User: What surface does this minibinder cover on the 3-demethylubiquinone-9 3-methyltransferase from Coriobacteriia?

Target: MRDNEHSQYQTVLPGDTGAPEYGELQHLVDGLFEDDPKRLVSKIDVLVRADIEGICGDLREVVDLLPGGRYTRRRLCDQMNSIITAHGWGYSYGTVY

Starting binder: SMRELIRFAERVTRAAGSDDGLSLAYRRILREINANPLSGAEKRELMLQAAAILRQAEEERAQ

The two are predicted to dock like this:
């Protein structure tokens, strides 16, 4: 669509600011637990929500790499942050709580 | 049709059998949805219905 003019400019701005997708994982986590902060979520819950919210690219990789299983909010955030940190993505995309 | 895709989702979900199987089922369902000539709104509706099917199967296994 209109990607031609902006597809490359990212290489000149090492970031004082995160990527345009900064905060998308936090929004995902908030949505998973907004109706019931104490629920357990599975990797399936996270995958489905991520697809509905249109999360792609590096942030989709964070979700794809989650181990299978059931998560409290705290444990989900810890696991996501571990993956984010292992890829060096904390600056670009932030961590979650 | 959307109804056929829902029946596909139900069959694949019932055939799972583990948490890993449900994750695989989800990916098969998403692939099938994306392989059909559907509008964005139709895809979103199917994903929401597939999520409900997977969620129910997950709850049944967690008892």
């Amino acid at each position: 669509m209109r990607d031609n003019e902006h597809s490359q400019y990212q290489t000149v701005l090492p970031g004082d600011t995160g990527a345009p997708e900064y905060g998308e994982l936090q929004h995902l986590v908030d949505g998973l637990f907004e109706d019931d902060p104490k629920r357990l979520v599975s990797k399936i819950d996270v995958l489905v929500r991520a697809d509905i919210e249109g999360i792609c690219g590096d942030l989709r990789e964070v979700v794809d790499l989650l181990p299978g299983g059931r998560y409290t909010r705290r444990r989900l955030c810890d696991q996501m942050n571990s993956i984010i940190t292992a890829h060096g993505w904390g600056y670009s995309y932030g961590t979650v709580y | 049709s959307m109804r056929e895709l829902i029946r596909f989702a139900e069959r694949v979900t019932r055939a799972a059998g583990s948490d890993d199987g449900l994750s695989l089922a989800y990916r098969r369902i998403l692939r099938e949805i994306n392989a059909n000539p559907l509008s964005g709104a139709e895809k979103r509706e199917l994903m929401l219905q597939a999520a409900a099917i997977l969620r129910q199967a997950e709850e049944e296994r967690a008892q």

Expert: It covers a mostly helical patch where the target's hydrophobic I44, L47, V48 and I52 lie among charged residues. The binder meets it with helix 2, carrying L22 and Y26, and helix 3, carrying M47, L48, A51, L54, R55 and E58. All structures and binding effects here are computed, so they are plausible estimates rather than measurements.

User: With the start as the incumbent, the best design so far, does M47H+E58T retain, exceed or fall short of its binding?

Expert: It is predicted to fall short. Binder M47 rests against target D51 and I52, while binder E58 hydrogen-bonds to target S42. Histidine is more polar than methionine, and threonine may be too short for that bond, but the mutant cannot be placed reliably.

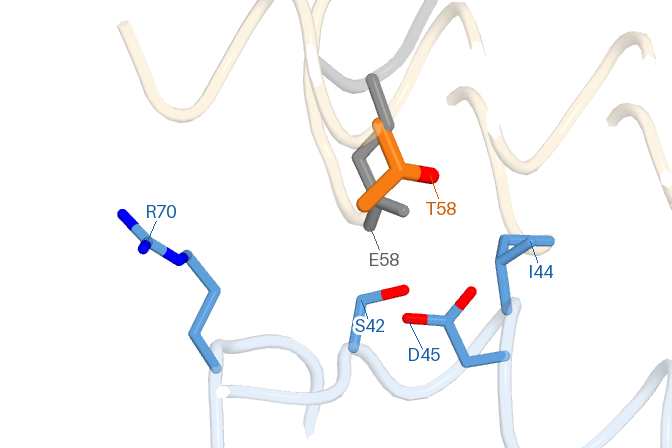
E58T is shown near target S42, I44, D45 and R70, with the old side chain gray, the new one orange and target residues blue. Each close-up shows one of several predicted models, with close polar atoms joined by dashes; only those that persist from model to model count as bonds in the text.

User: What happens to binding when the binder carries S23W+L54Y?

Expert: It is expected to deteriorate. Binder S23, on helix 2, grazes target K43 and I44, and binder L54 leans on that same isoleucine. Two large aromatics may crowd this spot, though their arrangement is uncertain.

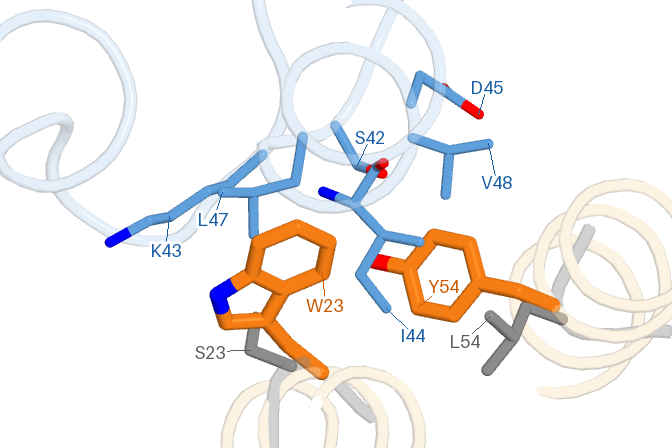
S23W+L54Y is laid onto the incumbent's pose near target K43, I44, L47 and V48.

User: For M47Y, which way does binding move, if at all?

Expert: Downward, in the prediction. No dependable bound structure emerges, but a rigid, bulky ring presumably fits against target D51 and I52 less easily than flexible methionine.

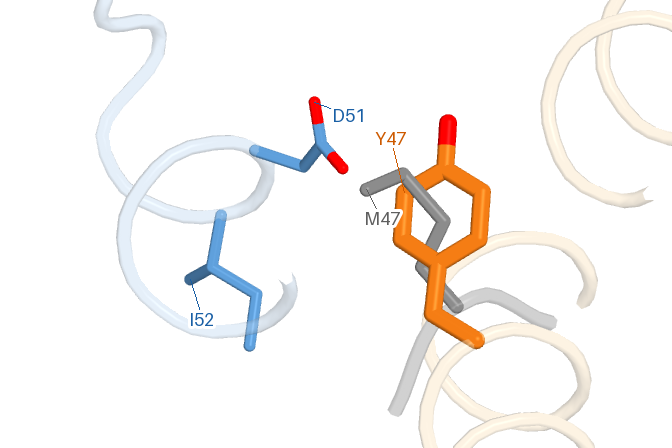
M47Y is shown beside target D51 and I52.

User: I'm worried Y26A+R55M might wreck binding. Should I be?

Expert: Yes, binding is predicted to worsen. Binder Y26 lies across target L47 and V48 and hydrogen-bonds to target D51, while binder R55 forms a salt bridge with target D45. The mutant's placement is unclear, but neither replacement can supply those polar interactions, and either loss could matter.

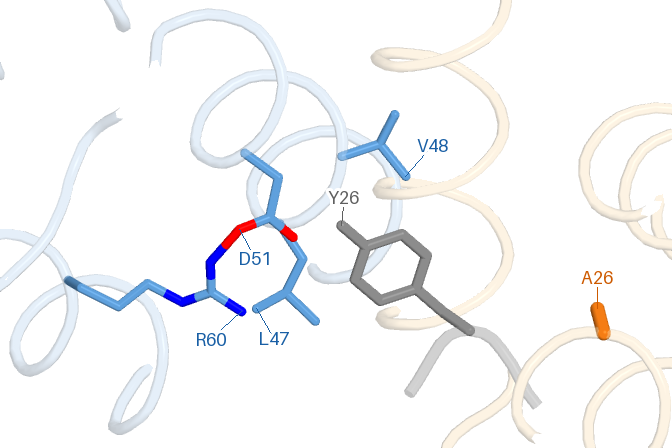
Y26A is overlaid on the incumbent's pose near target L47, V48, D51 and R60.

User: L22K+S23T: keep or toss, binding-wise?

Expert: Either, as predicted binding is about the same, so the incumbent stays. Binder L22 touches target I44, and binder S23 sits at the edge of contact. Lysine's long stem might stand in for leucine, or the mutations might offset each other; the structure is too uncertain to say.

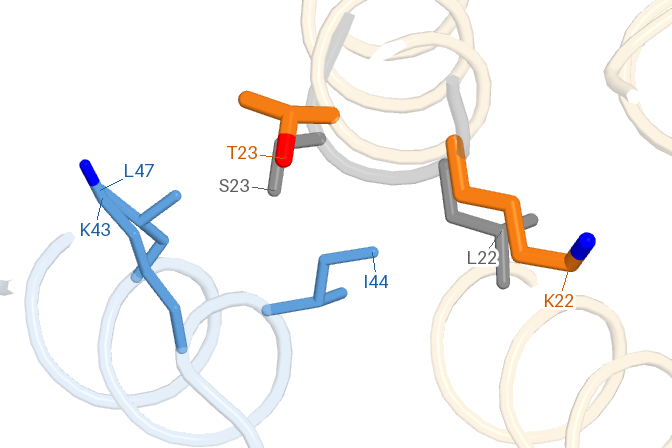
L22K+S23T is shown with target K43, I44 and L47.

User: Does Y26K+L48G match, beat or trail the incumbent?

Expert: It trails in the prediction. The mutant gives up the ring covering target L47 and V48 and the leucine against target I52. Its own contacts are unresolved, but lost hydrophobic surface is a likely cost, and glycine may also loosen helix 3.

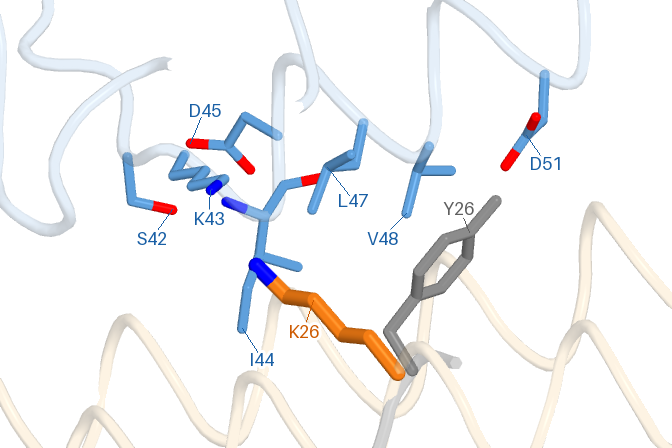
Y26K is superimposed on the incumbent's pose near target I44, L47, V48 and D51.

User: What does A62V do to binding?

Expert: Computed binding stays about level, and the mutation is not carried forward. Binder A62, at the end of helix 3, only brushes target R70. Valine's position is uncertain, but so peripheral a site plausibly matters little.

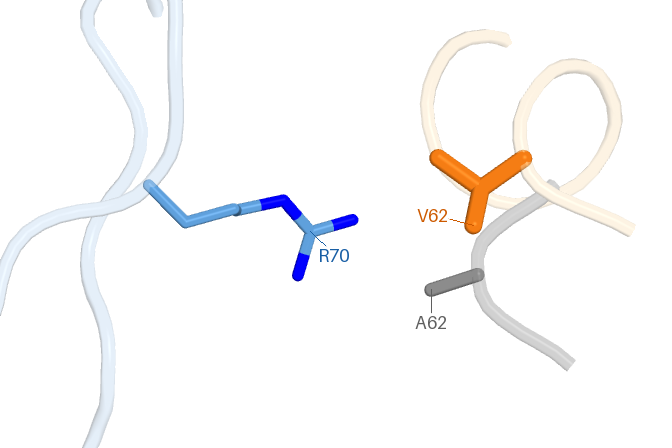
A62V is shown beside target R70.

User: Indicate the direction of any change for M47V+E58R.

Expert: Downward: modelled binding deteriorates, with no trustworthy bound arrangement. Valine has less reach than methionine toward target D51 and I52. Arginine could in principle pair with target D45, but may forfeit glutamate's hydrogen bond to target S42. Either mutation could be responsible.

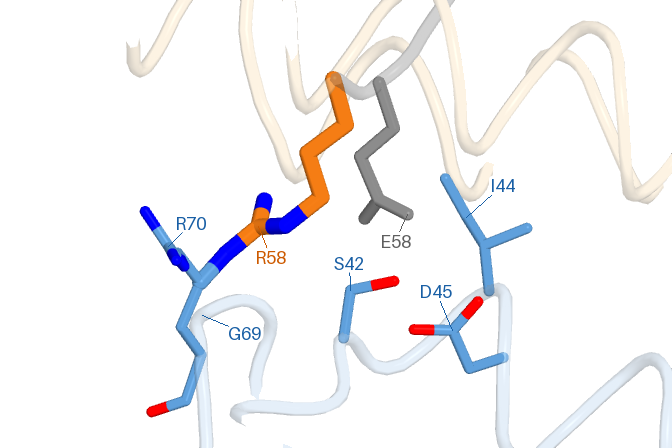
E58R is shown among target S42, I44, D45 and R70.

User: Should I worry that S23V+M47I will ruin binding?

Expert: No, it is predicted to enhance binding greatly, and this mutant becomes the incumbent. Binder V23 settles against target K43 and I44, which serine hardly reached. Binder I47 keeps methionine's contact with target I52, though not with D51. Target I44 also gains binder E58 as a neighbor and loses close contact with binder L22. Compact, branched hydrophobic side chains seem to suit these sites, although the credit cannot be divided between them.

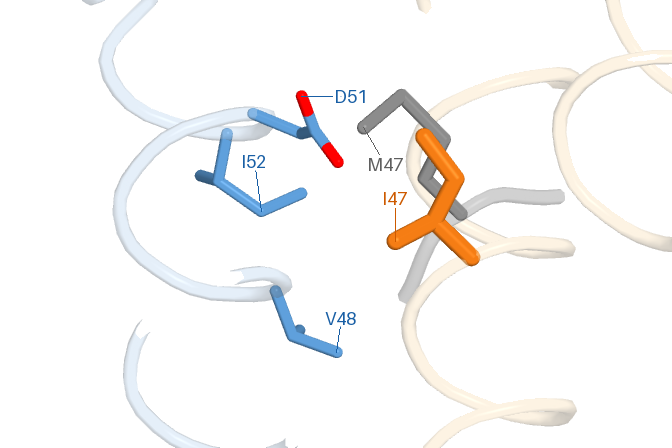
M47I is shown with target V48, D51 and I52.

User: Keep or toss L22M+L54M+A62T?

Expert: Toss; predicted binding worsens. Both methionines contact target I44, as binder Y26 now does, while binder E58 loses its contact there. Binder T62, like alanine, only skims target R70. Flexible methionines may pack less snugly than leucines, but the contacts do not clearly explain the decline.

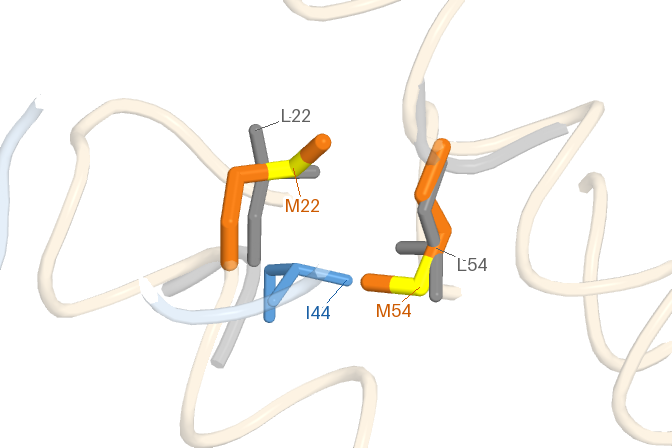
L22M+L54M is shown around target I44.

User: Does Y26F+L30R+E58I retain, exceed or fall short of the incumbent's binding?

Expert: It is predicted to fall far short. Binder F26 still covers target L47 and V48 but lacks the hydroxyl that bonded to target D51. Likewise, binder I58 touches target I44 but loses the hydrogen bonds to target S42 and R70. On helix 2, binder R30 forms a salt bridge with target D51, which leucine only grazed, yet approaches the positive target R60. Binder V23 also slips off target I44, and binder I47 shifts from target I52 to V48. The new salt bridge apparently cannot make up for these combined changes.

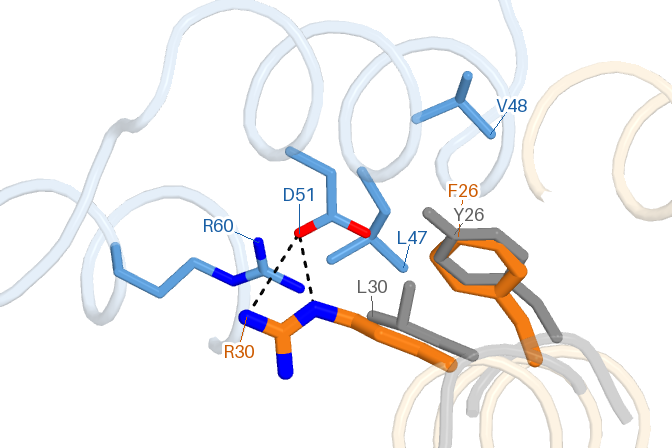
Y26F+L30R is shown with target L47, V48, D51 and R60.

User: What happens when the binder carries R27E?

Expert: Binding is expected to improve, making this the incumbent. On helix 2, binder R27 has a salt bridge to target D64 but sits near the positive target K43. Glutamate gives up the bridge and faces a like charge in target D64. Relief of the repulsion from target K43 may outweigh both costs.

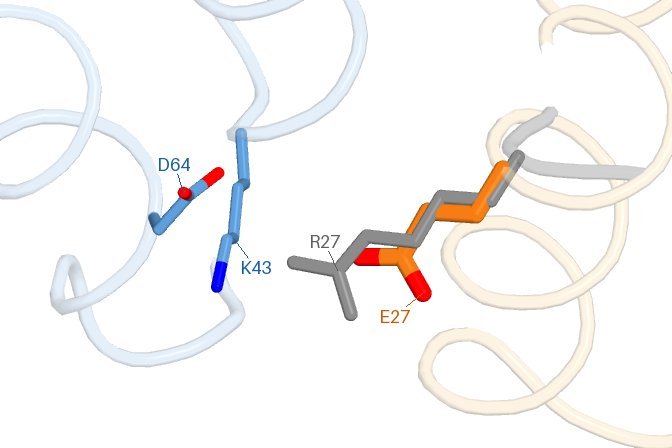
R27E is shown with target K43 and D64.

User: Which direction does binding take with A51G?

Expert: No real change is predicted, so the incumbent stands. Binder A51 rests on target V48, which glycine scarcely reaches, while binder R55 gains packing against target D45. The methyl group seems dispensable, or its loss is compensated.

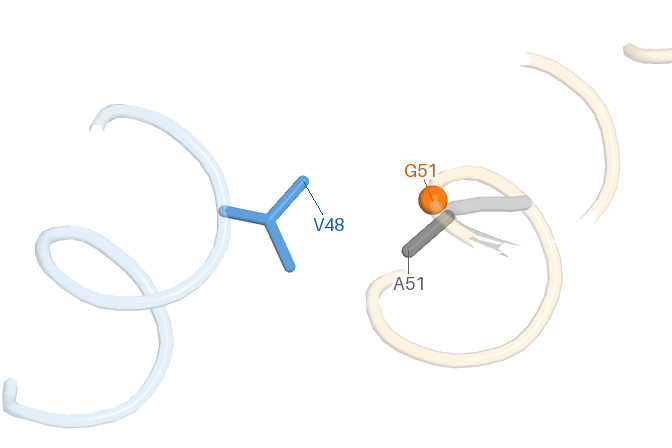
A51G is shown beside target V48.

User: I'm worried about E27Y+A51G+E59D. Should I be?

Expert: No, modelled binding improves, and all three mutations enter the incumbent. Binder Y27 lies against target L47 and D64 and hydrogen-bonds to the latter, replacing a repulsion. Binder L30 and I47 both gain contact with target D51. Binder G51 again hardly reaches target V48, and position 59 on helix 3 has no steady contact before or after. Tyrosine is thus the likeliest contributor, though it is not tested alone.

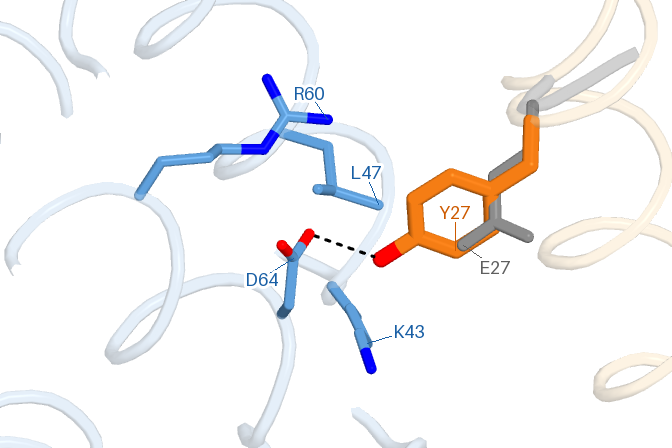
E27Y is shown among target K43, L47, R60 and D64.

User: Y27K: keep or toss?

Expert: Toss; binding is computed to worsen. Lysine makes a salt bridge with target D64 but returns positive charge near target K43. The ring's packing on target L47 disappears, as do the contacts of binder L30 and I47 with target D51. As with arginine, the salt bridge seems a poor bargain here.

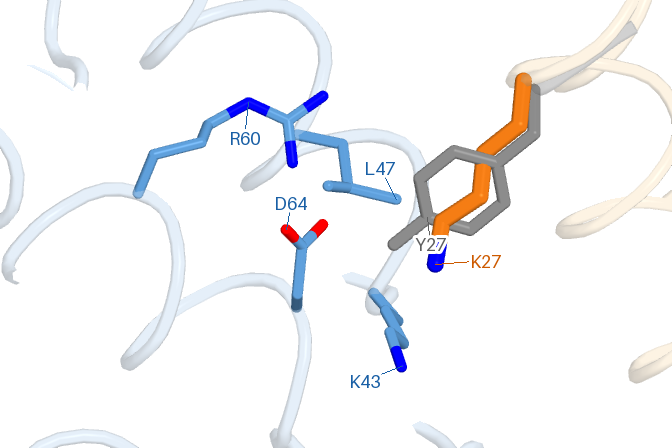
Y27K is shown among target K43, L47, R60 and D64.

User: Does Y26L+R55Y+E58I match, beat or trail the incumbent?

Expert: It is predicted to trail by a wide margin, and its placement is unreliable. The mutations remove the groups that hydrogen-bond to target D51 and S42 and the charge that pairs with target D45. Hydrophobic bulk is probably a poor substitute, though no single loss is isolated.

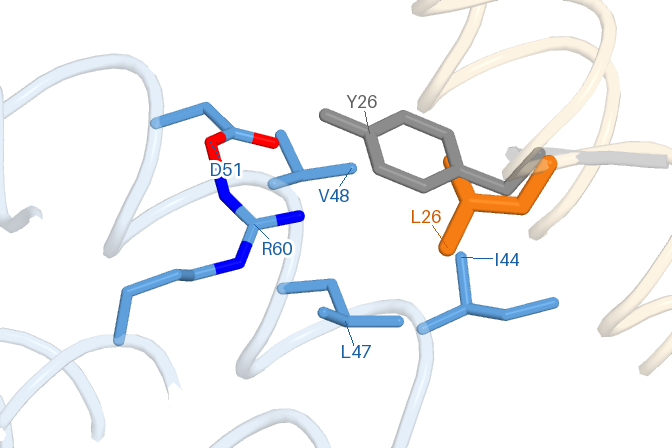
Y26L is laid onto the incumbent's pose near target I44, L47, V48, D51 and R60.

User: Which design is best overall?

Expert: The one carrying S23V+R27Y+M47I+A51G+E59D relative to the start. Its predicted binding is far better, and its interface is modelled with confidence.

Final binder: SMRELIRFAERVTRAAGSDDGLVLAYYRILREINANPLSGAEKRELILQAGAILRQAEDERAQ

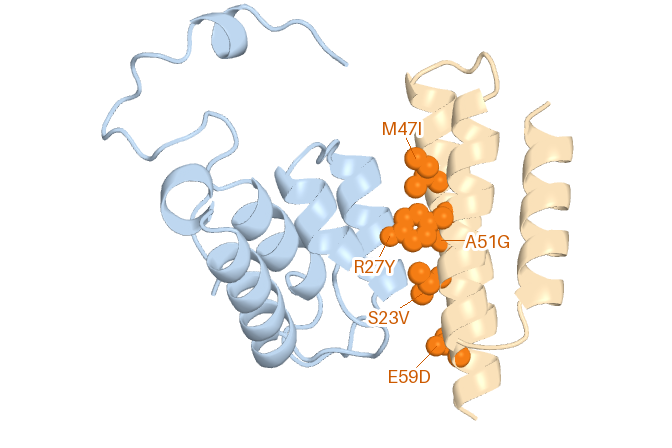
The whole final complex is shown with the target pale blue, the binder pale orange and side chains that differ from the start as orange spheres.

User: What does this target want from a binder?

Expert: The predictions favor moderately sized hydrophobic side chains over its nonpolar patch: binder V23 and L54 on target I44, binder I47 on target V48 and I52, and binder L48 on target I52. They also favor tyrosines at binder positions 26 and 27, whose rings cover target L47 while their hydroxyls reach target D51 and D64, respectively. At the rim, binder R55 pairs with target D45 and binder E58 bonds to target S42. Every mutant replacing binder Y26, R55 or E58 fares worse, though always alongside other mutations.

Binder positions 51 and 62 appear to tolerate small changes. The predictions disfavor tyrosine at binder position 47, large aromatics at 23 and 54 together, and positive charge at 27, where a salt bridge comes with a like-charged neighbor on the target.